# Side-chain changes in a minibinder against MucR

The target is the transcriptional regulatory protein MucR, from Alphaproteobacteria.

Target sequence: MTTEKEAMHRLLSEKTADIVCAFTSNNTIEYEELPNFVRAVYQALSVVGNTHVTQENRPAPAVNPKRSVFPDYIICLEDGKKYKSLKRHLAAKYHMTPDEYREKWGLGAHYPMIAPNYAKKRAELAKIIGFTPRAEREKQTKTAKK

Starting binder sequence: MLYNMSADERDEIMERYLRKESGEARRRLLAYADFFRIYAAQPGEETMAYIYFLTFMRRYKRLN

A model of the two together, with the target as the first chain:
């Protein structure tokens, strides 16, 4: 019956009504402008709610994307914290795929989800444990995989 | 239960409350009821219609 998405829409609708009611009690607004005002408030709350709710996207990154990838970690643009693997973090906390993350922040398809040195270490362990197929080597060279 | 109410049920409630009001109080409420009916008739505008209904109900409570 109720989903997280329906619950969010209900909350946004209730808050929008509160703001519109309060504003119109103290201010005059033309009849023809009321729909634009209501829609703008709803949309503004949707953006603010995104920054308040852990599952929401942000319009501004926590750090400069060009300075977010380091040899031993990647700084997550959602929260400004350091991670060795973004994929697990994004899925667990933000319910977001790597492709959604790249599109949200305007990142290229080559943007890594695993810190370069950590990815190199994993690839070396795969070679040691067993002979790595060519397909697995290509994965570690960062293909244009979506 | 306002969230789960049908558009027809919401319209009936607003009409009932409007009948109890006259003059300035009625005029203040009519704008929200009008916009509710406009957006309730449009596919994809159910959220906007719901917001107008909620705003109507909140305004009515402030008057009474």
């Amino acid at each position: 019956m109720t989903t997280e998405k329906e619950a969010m829409h209900r909350l946004l609708s209730e808050k929008t009504a509160d703001i519109v009611c309060a504003f119109t009690s103290n201010n005059t607004i033309e009849y023809e402008e009321l729909p634009n005002f209501v829609r703008a408030v709803y949309q503004a709350l949707s953006v603010v709610g995104n920054t308040h709710v852990t599952q929401e996207n942000r319009p501004a990154p926590a750090v400069n994307p060009k300075r977010s990838v380091f040899p031993d970690y990647i700084i997550c643009l959602e929260d400004g914290k350091k991670y060795k693997s973004l994929k697990r973090h994004l899925a667990a906390k933000y319910h977001m795929t790597p492709d959604e993350y790249r599109e949200k922040w305007g990142l290229g398809a080559h943007y890594p989800m695993i810190a370069p040195n950590y990815a190199k270490k994993r690839a070396e362990l795969a070679k040691i444990i067993g002979f790595t197929p060519r397909a697995e080597r290509e994965k570690q060279t960062k293909t244009a995989k979506k | 239960m306002l969230y789960n109410m049908s558009a027809d049920e919401r319209d009936e409630i607003m009409e009932r409350y409007l009948r109890k009001e006259s003059g300035e109080a009625r005029r203040r409420l009519l704008a929200y009821a009008d916009f509710f009916r406009i957006y309730a008739a449009q596919p994809g505008e159910e959220t906007m219609a719901y917001i107008y209904f909620l705003t109507f109900m909140r305004r009515y409570k402030r008057l009474n």

All structures and binding outcomes here are computed predictions, not measurements.

## p.Ala31Val

Binder Ala31, in helix 2, rests against target Tyr31. What happens if it grows into valine?

The mutant is a better predicted binder than the starting design and becomes the template, the design on which further changes are made. Val31 meets the same target ring, and its extra methyl groups probably cover it more fully. Elsewhere, binder Tyr3 gains a hydrogen bond to target His9, while binder Arg62 leaves target Cys21.

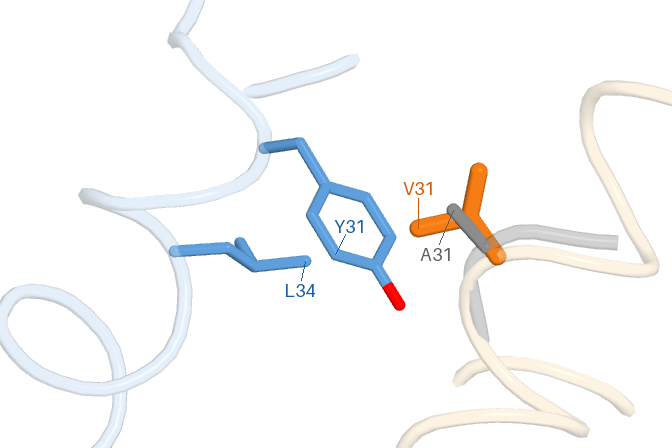
The p.Ala31Val change, with the old side chain gray, the new one orange, and target Tyr31 and Leu34 blue. The close-ups each come from a single predicted structure, whose polar contacts are dashed; the description keeps to bonds found in a majority of the models.

## p.Asp34Glu and p.Arg58Val

Binder Asp34, in helix 2, grazes target Tyr31. Binder Arg58, in helix 3, lies across target Ala17, Asp18 and Cys21, forming a salt bridge with the aspartate. How do glutamate at 34 and valine at 58 fare?

Predicted binding is far weaker, and the binder cannot be placed reliably. Valine lacks arginine's reach and charge, which may matter, but the glutamate could also contribute.

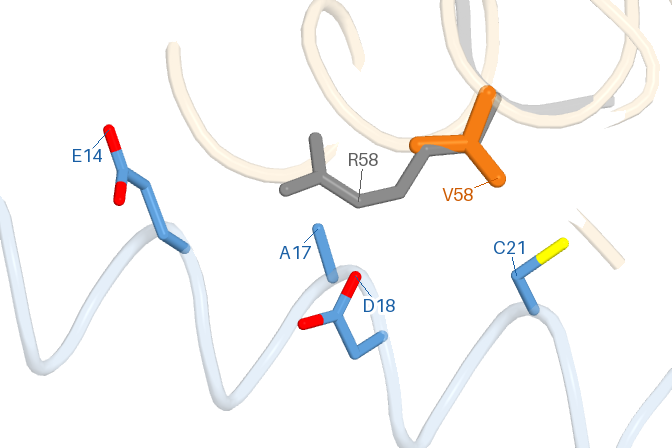
The p.Arg58Val change, overlaid on the template's pose beside target Glu14, Ala17, Asp18 and Cys21.

## p.Tyr32His and p.Arg58Met

Binder Tyr32, in helix 2, hydrogen-bonds to target Thr24 and touches target Leu34. What if it becomes histidine while binder Arg58, the partner of target Asp18, becomes methionine?

The pair is predicted to destabilize the complex severely, leaving no trustworthy structure to inspect. The smaller, more polar histidine may cover the target leucine poorly, and methionine cannot form a salt bridge. Their effects cannot be separated.

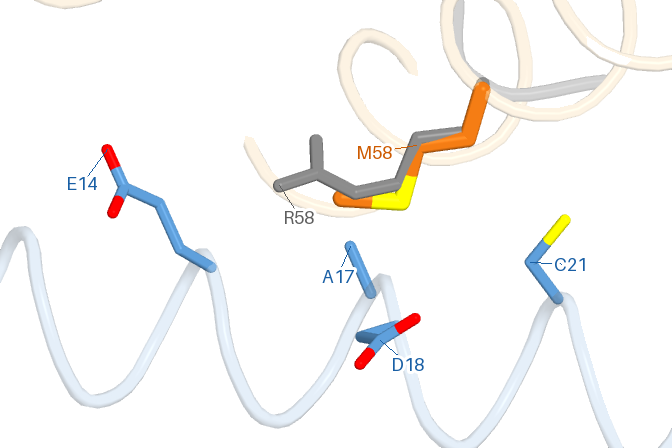
The p.Arg58Met change with target Glu14, Ala17, Asp18 and Cys21.

## p.Phe35Ile

Binder Phe35, in helix 2, nestles against target Tyr31, Leu34 and Pro35. What does isoleucine do in its place?

This single change makes a far poorer predicted binder, with no dependable bound arrangement. Both side chains are hydrophobic, so shape is the likely issue: a broad, flat ring can span a patch that a shorter, branched chain may not.

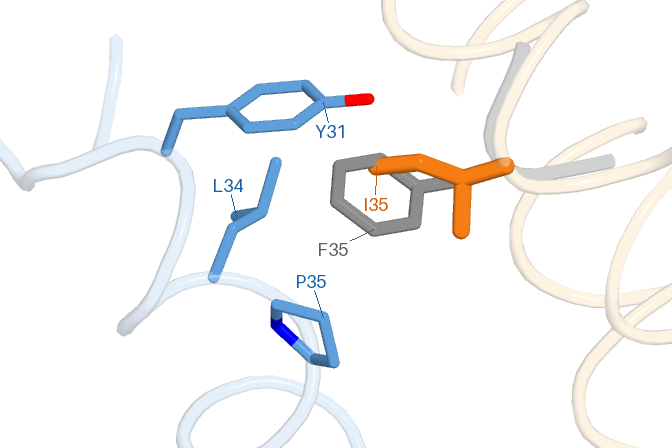
The p.Phe35Ile change with target Tyr31, Leu34 and Pro35.

## p.Met1Ser and p.Arg59Met

Binder Met1 has no lasting contact with the target. In the template, binder Arg59 on helix 3 touches target Cys21 and hydrogen-bonds to target Thr24 and Ser25. What follows from serine at 1 and methionine at 59?

Predicted binding is stronger, and both changes join Val31 in the template. Met59 keeps the cysteine contact without the hydrogen bonds, and binder Arg28 now bonds to the backbone of target Thr24. Methionine plausibly suits the largely nonpolar cysteine and leaves room for Arg28, though neither change is tested alone.

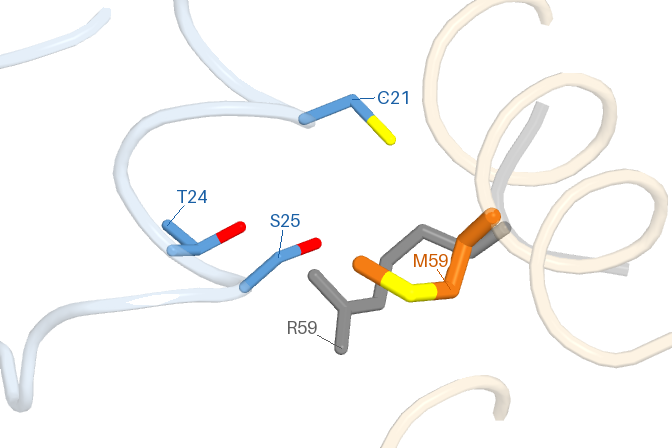
The p.Arg59Met change with target Cys21, Thr24 and Ser25.

## p.Tyr32Ile and p.Asp34Leu

Binder Tyr32 reaches target Thr24 and Leu34, while binder Asp34 only skims target Tyr31. How does helix 2 respond to aliphatic side chains at both positions?

The changes are predicted to diminish binding greatly, and the binder's placement becomes uncertain. Losing the ring at 32 may leave a gap, or leucine may be ill suited to the interface's edge.

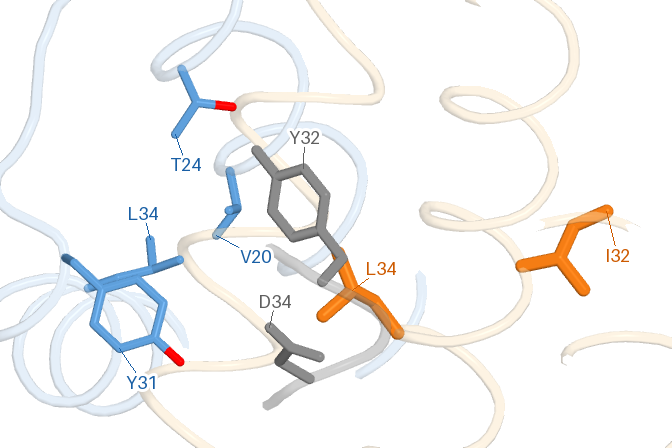
The p.Tyr32Ile and p.Asp34Leu changes, overlaid on the template's pose beside target Val20, Thr24, Tyr31 and Leu34.

## p.Asp34Asn and p.Arg58Phe

What if binder Asp34, at the fringe of target Tyr31, becomes asparagine, and binder Arg58, salt-bridged to target Asp18, becomes phenylalanine?

Predicted binding is about the same, so the template stays. Asn34 remains peripheral, and binder Ile51 gains contact with target Ala17. Phe58 loses the salt bridge but still covers target Ala17, Asp18 and Cys21, suggesting that a large surface can stand in for charge here.

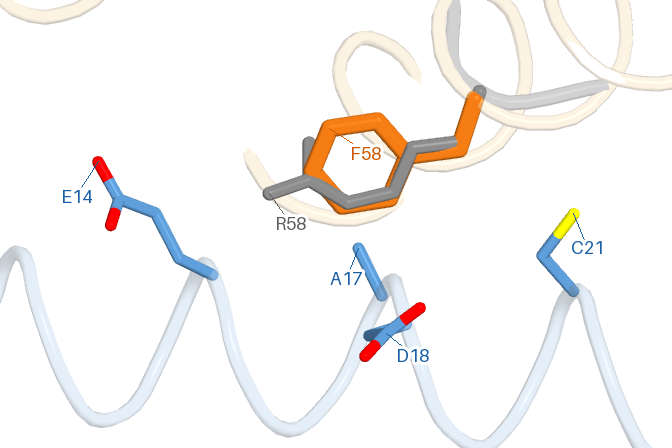
The p.Arg58Phe change with target Glu14, Ala17, Asp18 and Cys21.

## p.Tyr3His

Binder Tyr3, in the N-terminal loop, lies against target Glu6, His9 and Arg10 and hydrogen-bonds to that histidine. What does a smaller, more polar ring do there?

It leaves predicted binding essentially unchanged and is not kept. Binder His3 touches only target Arg10, but forms a hydrogen bond with it that may offset the lost contacts.

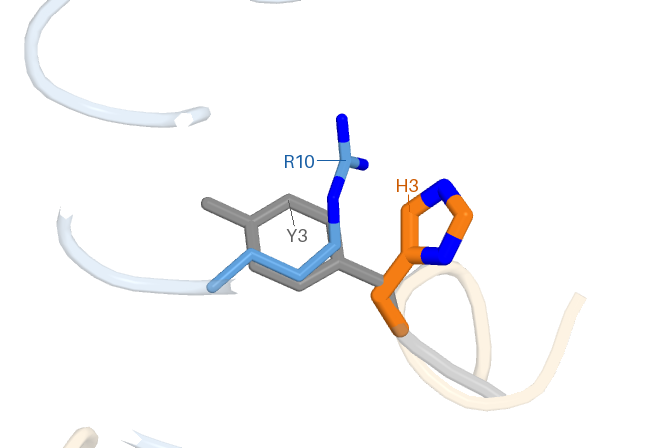
The p.Tyr3His change beside target Arg10, with the template overlaid on the mutant's pose.

## p.Tyr39Leu and p.Ile51His

Binder Tyr39, in helix 2, leans on target Pro35. Binder Ile51, in helix 3, sits among target Ser13, Thr16, Val38 and Tyr42. What comes of leucine at 39 and histidine at 51?

The result is a much poorer predicted binder with no reliable docking position. Burying polar histidine in a partly hydrophobic pocket is a plausible cost, although removing the ring from the target proline could also hurt.

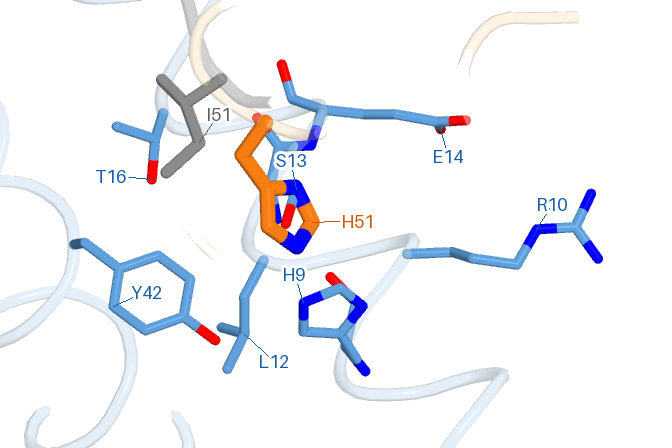
The p.Ile51His change, overlaid on the template's pose among target His9, Arg10, Leu12, Ser13, Glu14, Thr16 and Tyr42.

## p.Tyr3Glu and p.Leu54Lys

Binder Tyr3 meets target Glu6, His9 and Arg10, and binder Leu54, in helix 3, covers target Ser13, Glu14 and Ala17. What if both become charged?

Predicted binding is weaker, despite a new salt bridge from Lys54 to target Glu14 and new hydrogen bonds to that residue from binder Tyr50 and Arg58. Glu3 retains only target Arg10, and Lys54 loses target Ser13 and Ala17. The added polar contacts apparently do not repay the lost packing.

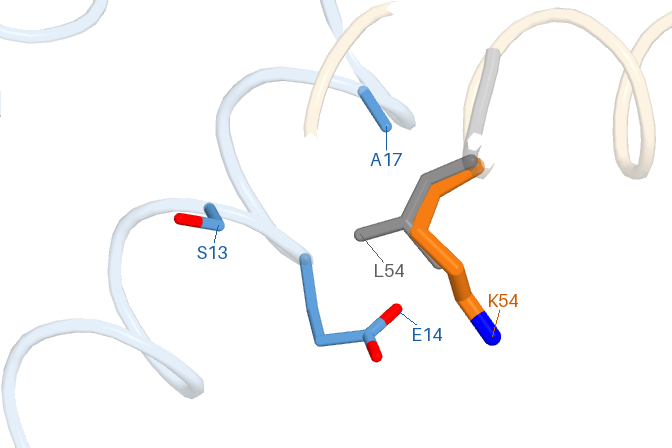
The p.Leu54Lys change with target Ser13, Glu14 and Ala17.

## p.Met59Ile

Binder Met59 lies against target Cys21. Does branched isoleucine behave differently?

The mutant is about as good a predicted binder as the template, which keeps methionine. Ile59 touches the same cysteine, so either nonpolar chain seems adequate. Binder Arg28 shifts its hydrogen bond from the target's Thr24 backbone to Ser25, and binder Tyr32 picks up target Val20.

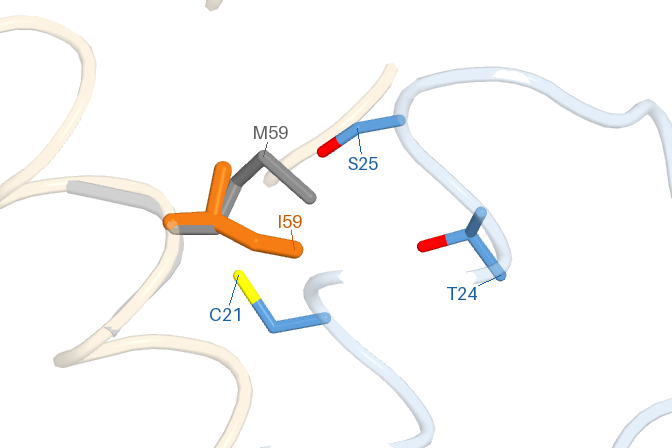
The p.Met59Ile change with target Cys21, Thr24 and Ser25.

## p.Thr47His and p.Arg58Asp

Binder Thr47, in helix 3, hydrogen-bonds to target His9 and touches target Tyr42, while binder Arg58 pairs with target Asp18. How do histidine at 47 and aspartate at 58 compare?

They are predicted to destabilize the complex sharply, and no credible bound structure emerges. Aspartate would probably be repelled by target Glu14 and Asp18, and histidine may crowd the space that threonine occupies.

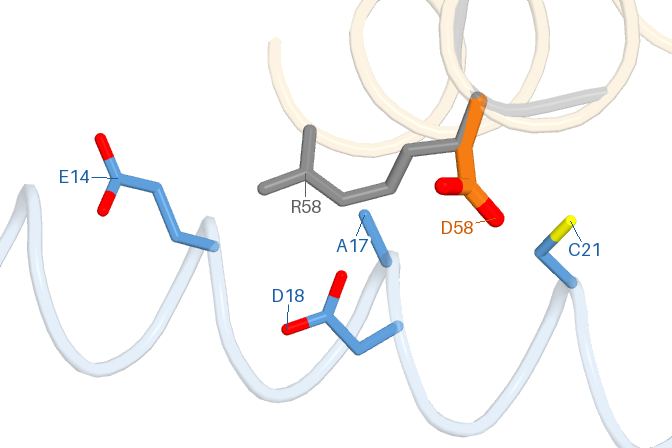
The p.Arg58Asp change, overlaid on the template's pose beside target Glu14, Ala17, Asp18 and Cys21.

## p.Glu45Leu

Binder Glu45, in the loop before helix 3, forms a salt bridge with target Arg39. What is the effect of leucine there?

The change is predicted to diminish binding. Leu45 finds no lasting partner on the target, so the likely cost is a charge pair lost with nothing to replace it.

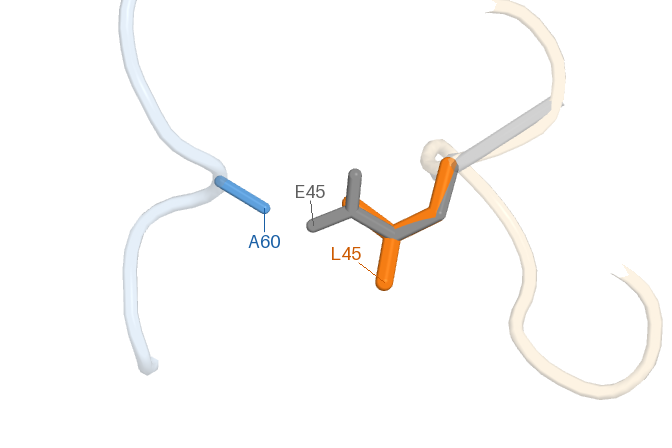
The p.Glu45Leu change and target Ala60, with the template overlaid on the mutant's pose.

## p.Tyr3Phe and p.Arg28Leu

Binder Tyr3 hydrogen-bonds to target His9, and binder Arg28, in helix 2, to the backbone of target Thr24. What happens when both turn nonpolar?

The mutant is a poorer predicted binder. Phe3 keeps target Arg10 but loses target Glu6 and His9, and Leu28 makes no persistent contact. Either missing hydrogen bond could contribute.

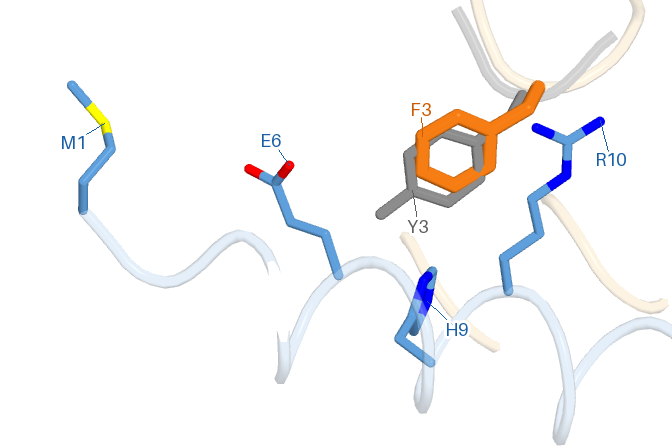
The p.Tyr3Phe change with target Met1, Glu6, His9 and Arg10.

## p.Tyr52Phe and p.Arg58Lys

Binder Tyr52, in helix 3, sits against target Leu34 and Val38, and binder Arg58 bridges to target Asp18. What do phenylalanine at 52 and lysine at 58 bring?

Together they are predicted to boost binding, and both enter the template. Phe52 adds target Pro35 to its contacts, while Lys54 forms salt bridges with both target Glu14 and Asp18. Binder Met48 and Ile51 gain target Pro35 and Ala17, respectively, while binder Leu54 and Thr55 lose target Glu14 and Val20. Shedding the hydroxyl may suit the hydrophobic patch, and lysine may fit better between the acids, but neither change can take sole credit.

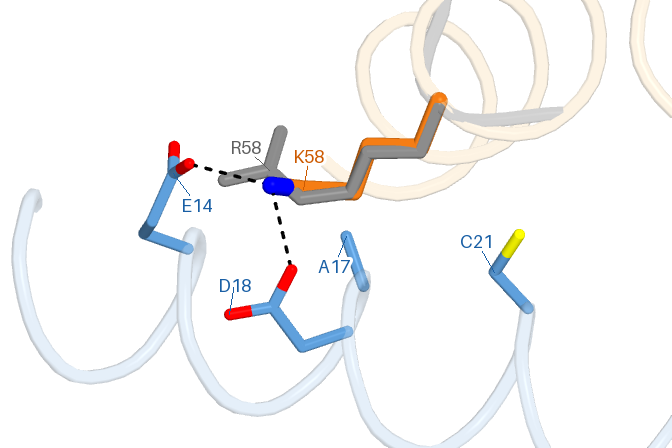
The p.Arg58Lys change with target Glu14, Ala17, Asp18 and Cys21.

## p.Ile51Trp

Binder Ile51 now touches target Ser13, Thr16, Ala17, Val38 and Tyr42. How does this pocket receive tryptophan?

Predicted binding is weaker. Trp51 hydrogen-bonds to target Ser13 but loses target Thr16 and Ala17, and binder Thr47 parts from target His9 and Tyr42. The ring is probably too bulky to settle in without displacing its neighbor.

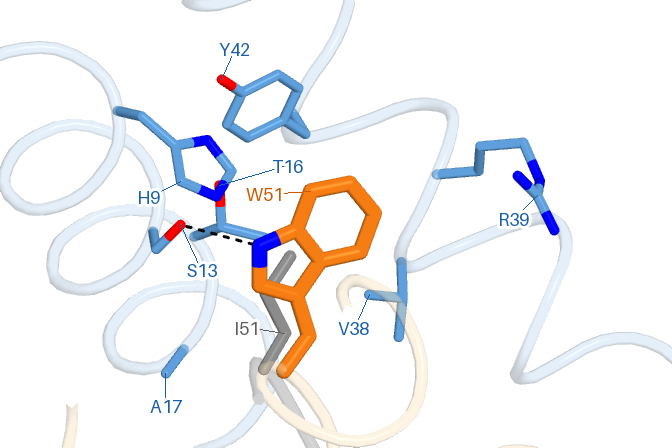
The p.Ile51Trp change with target His9, Ser13, Thr16, Ala17, Val38, Arg39 and Tyr42.

## p.Tyr32Phe

Binder Tyr32 touches target Leu34 and hydrogen-bonds to target Thr24. How much does its hydroxyl matter?

Predicted binding holds roughly level without it, and the template keeps tyrosine. Phe32 rests against both target residues, and binder Thr55 regains target Val20. The ring appears to matter more than the hydrogen bond, consistent with the histidine and isoleucine mutants, though each carries a second change.

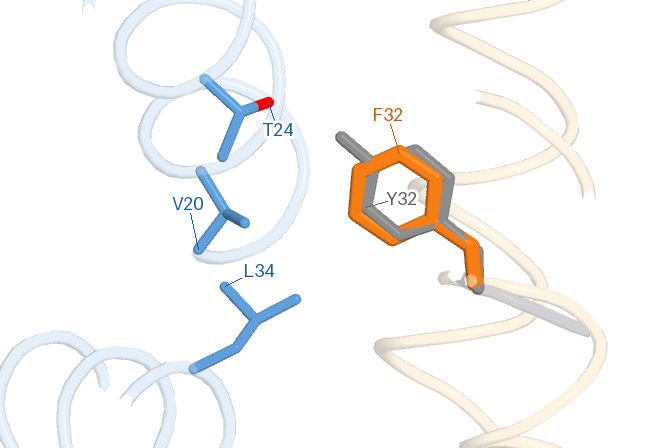
The p.Tyr32Phe change with target Val20, Thr24 and Leu34.

## p.Tyr3Phe and p.Ile51Met

Binder Tyr3 meets target Glu6, His9 and Arg10, and binder Ile51 fills the pocket between target Ala17 and Tyr42. What if they become phenylalanine and methionine?

This combination is predicted to destabilize the complex. Phe3 loses target Glu6, Met51 loses target Ala17, and neither binder position 3 nor binder Thr47 still hydrogen-bonds to target His9. Those lost bonds, a looser fit of flexible methionine, or both may be responsible.

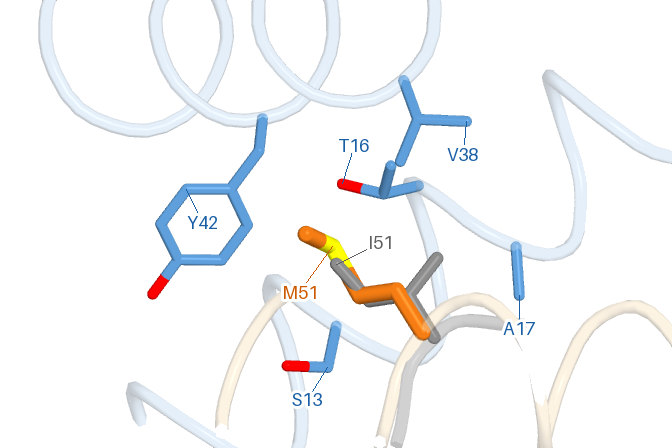
The p.Ile51Met change with target Ser13, Thr16, Ala17, Val38 and Tyr42.

## The final design

The best design carries p.Met1Ser, p.Ala31Val, p.Tyr52Phe, p.Arg58Lys and p.Arg59Met. It is a far better predicted binder than the start, with a confidently modeled interface.

Final sequence: SLYNMSADERDEIMERYLRKESGEARRRLLVYADFFRIYAAQPGEETMAYIFFLTFMKMYKRLN

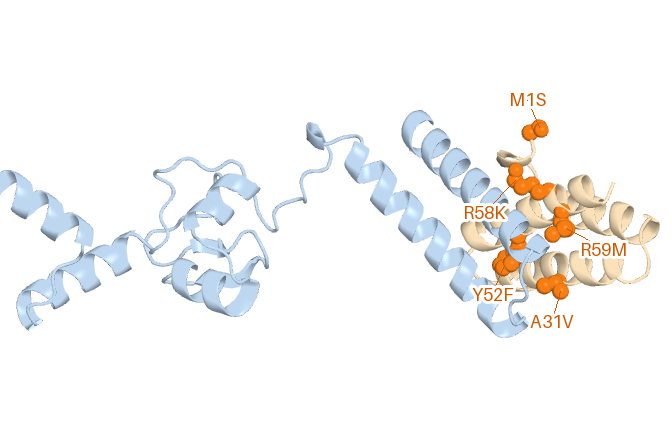
The final complex, with the target pale blue, the binder pale orange, and side chains that differ from the start as orange spheres.

## What does MucR want from a binder?

The predictions favor well-fitted hydrophobic cover over target Tyr31, Leu34, Pro35 and Val38. On the binder, that means valine over alanine at 31, tyrosine or phenylalanine at 32, and phenylalanine at 35 and probably 52. The pocket beside target Tyr42 prefers isoleucine at binder position 51.

Around this core, they favor binder Glu45 opposite target Arg39, and lysine at binder position 58 between target Glu14 and Asp18, though arginine and phenylalanine also appear workable. Methionine or isoleucine at binder position 59 suits target Cys21, and binder position 3 seems best served by a ring that can hydrogen-bond.

The clearest things to avoid in the binder are trading the ring at 35 for isoleucine, overfilling 51 and removing the acid at 45. Paired changes also caution, less firmly, against valine, methionine or aspartate at 58, histidine or isoleucine at 32, histidine or methionine at 51, and exchanging the packing of Leu54 for a charge.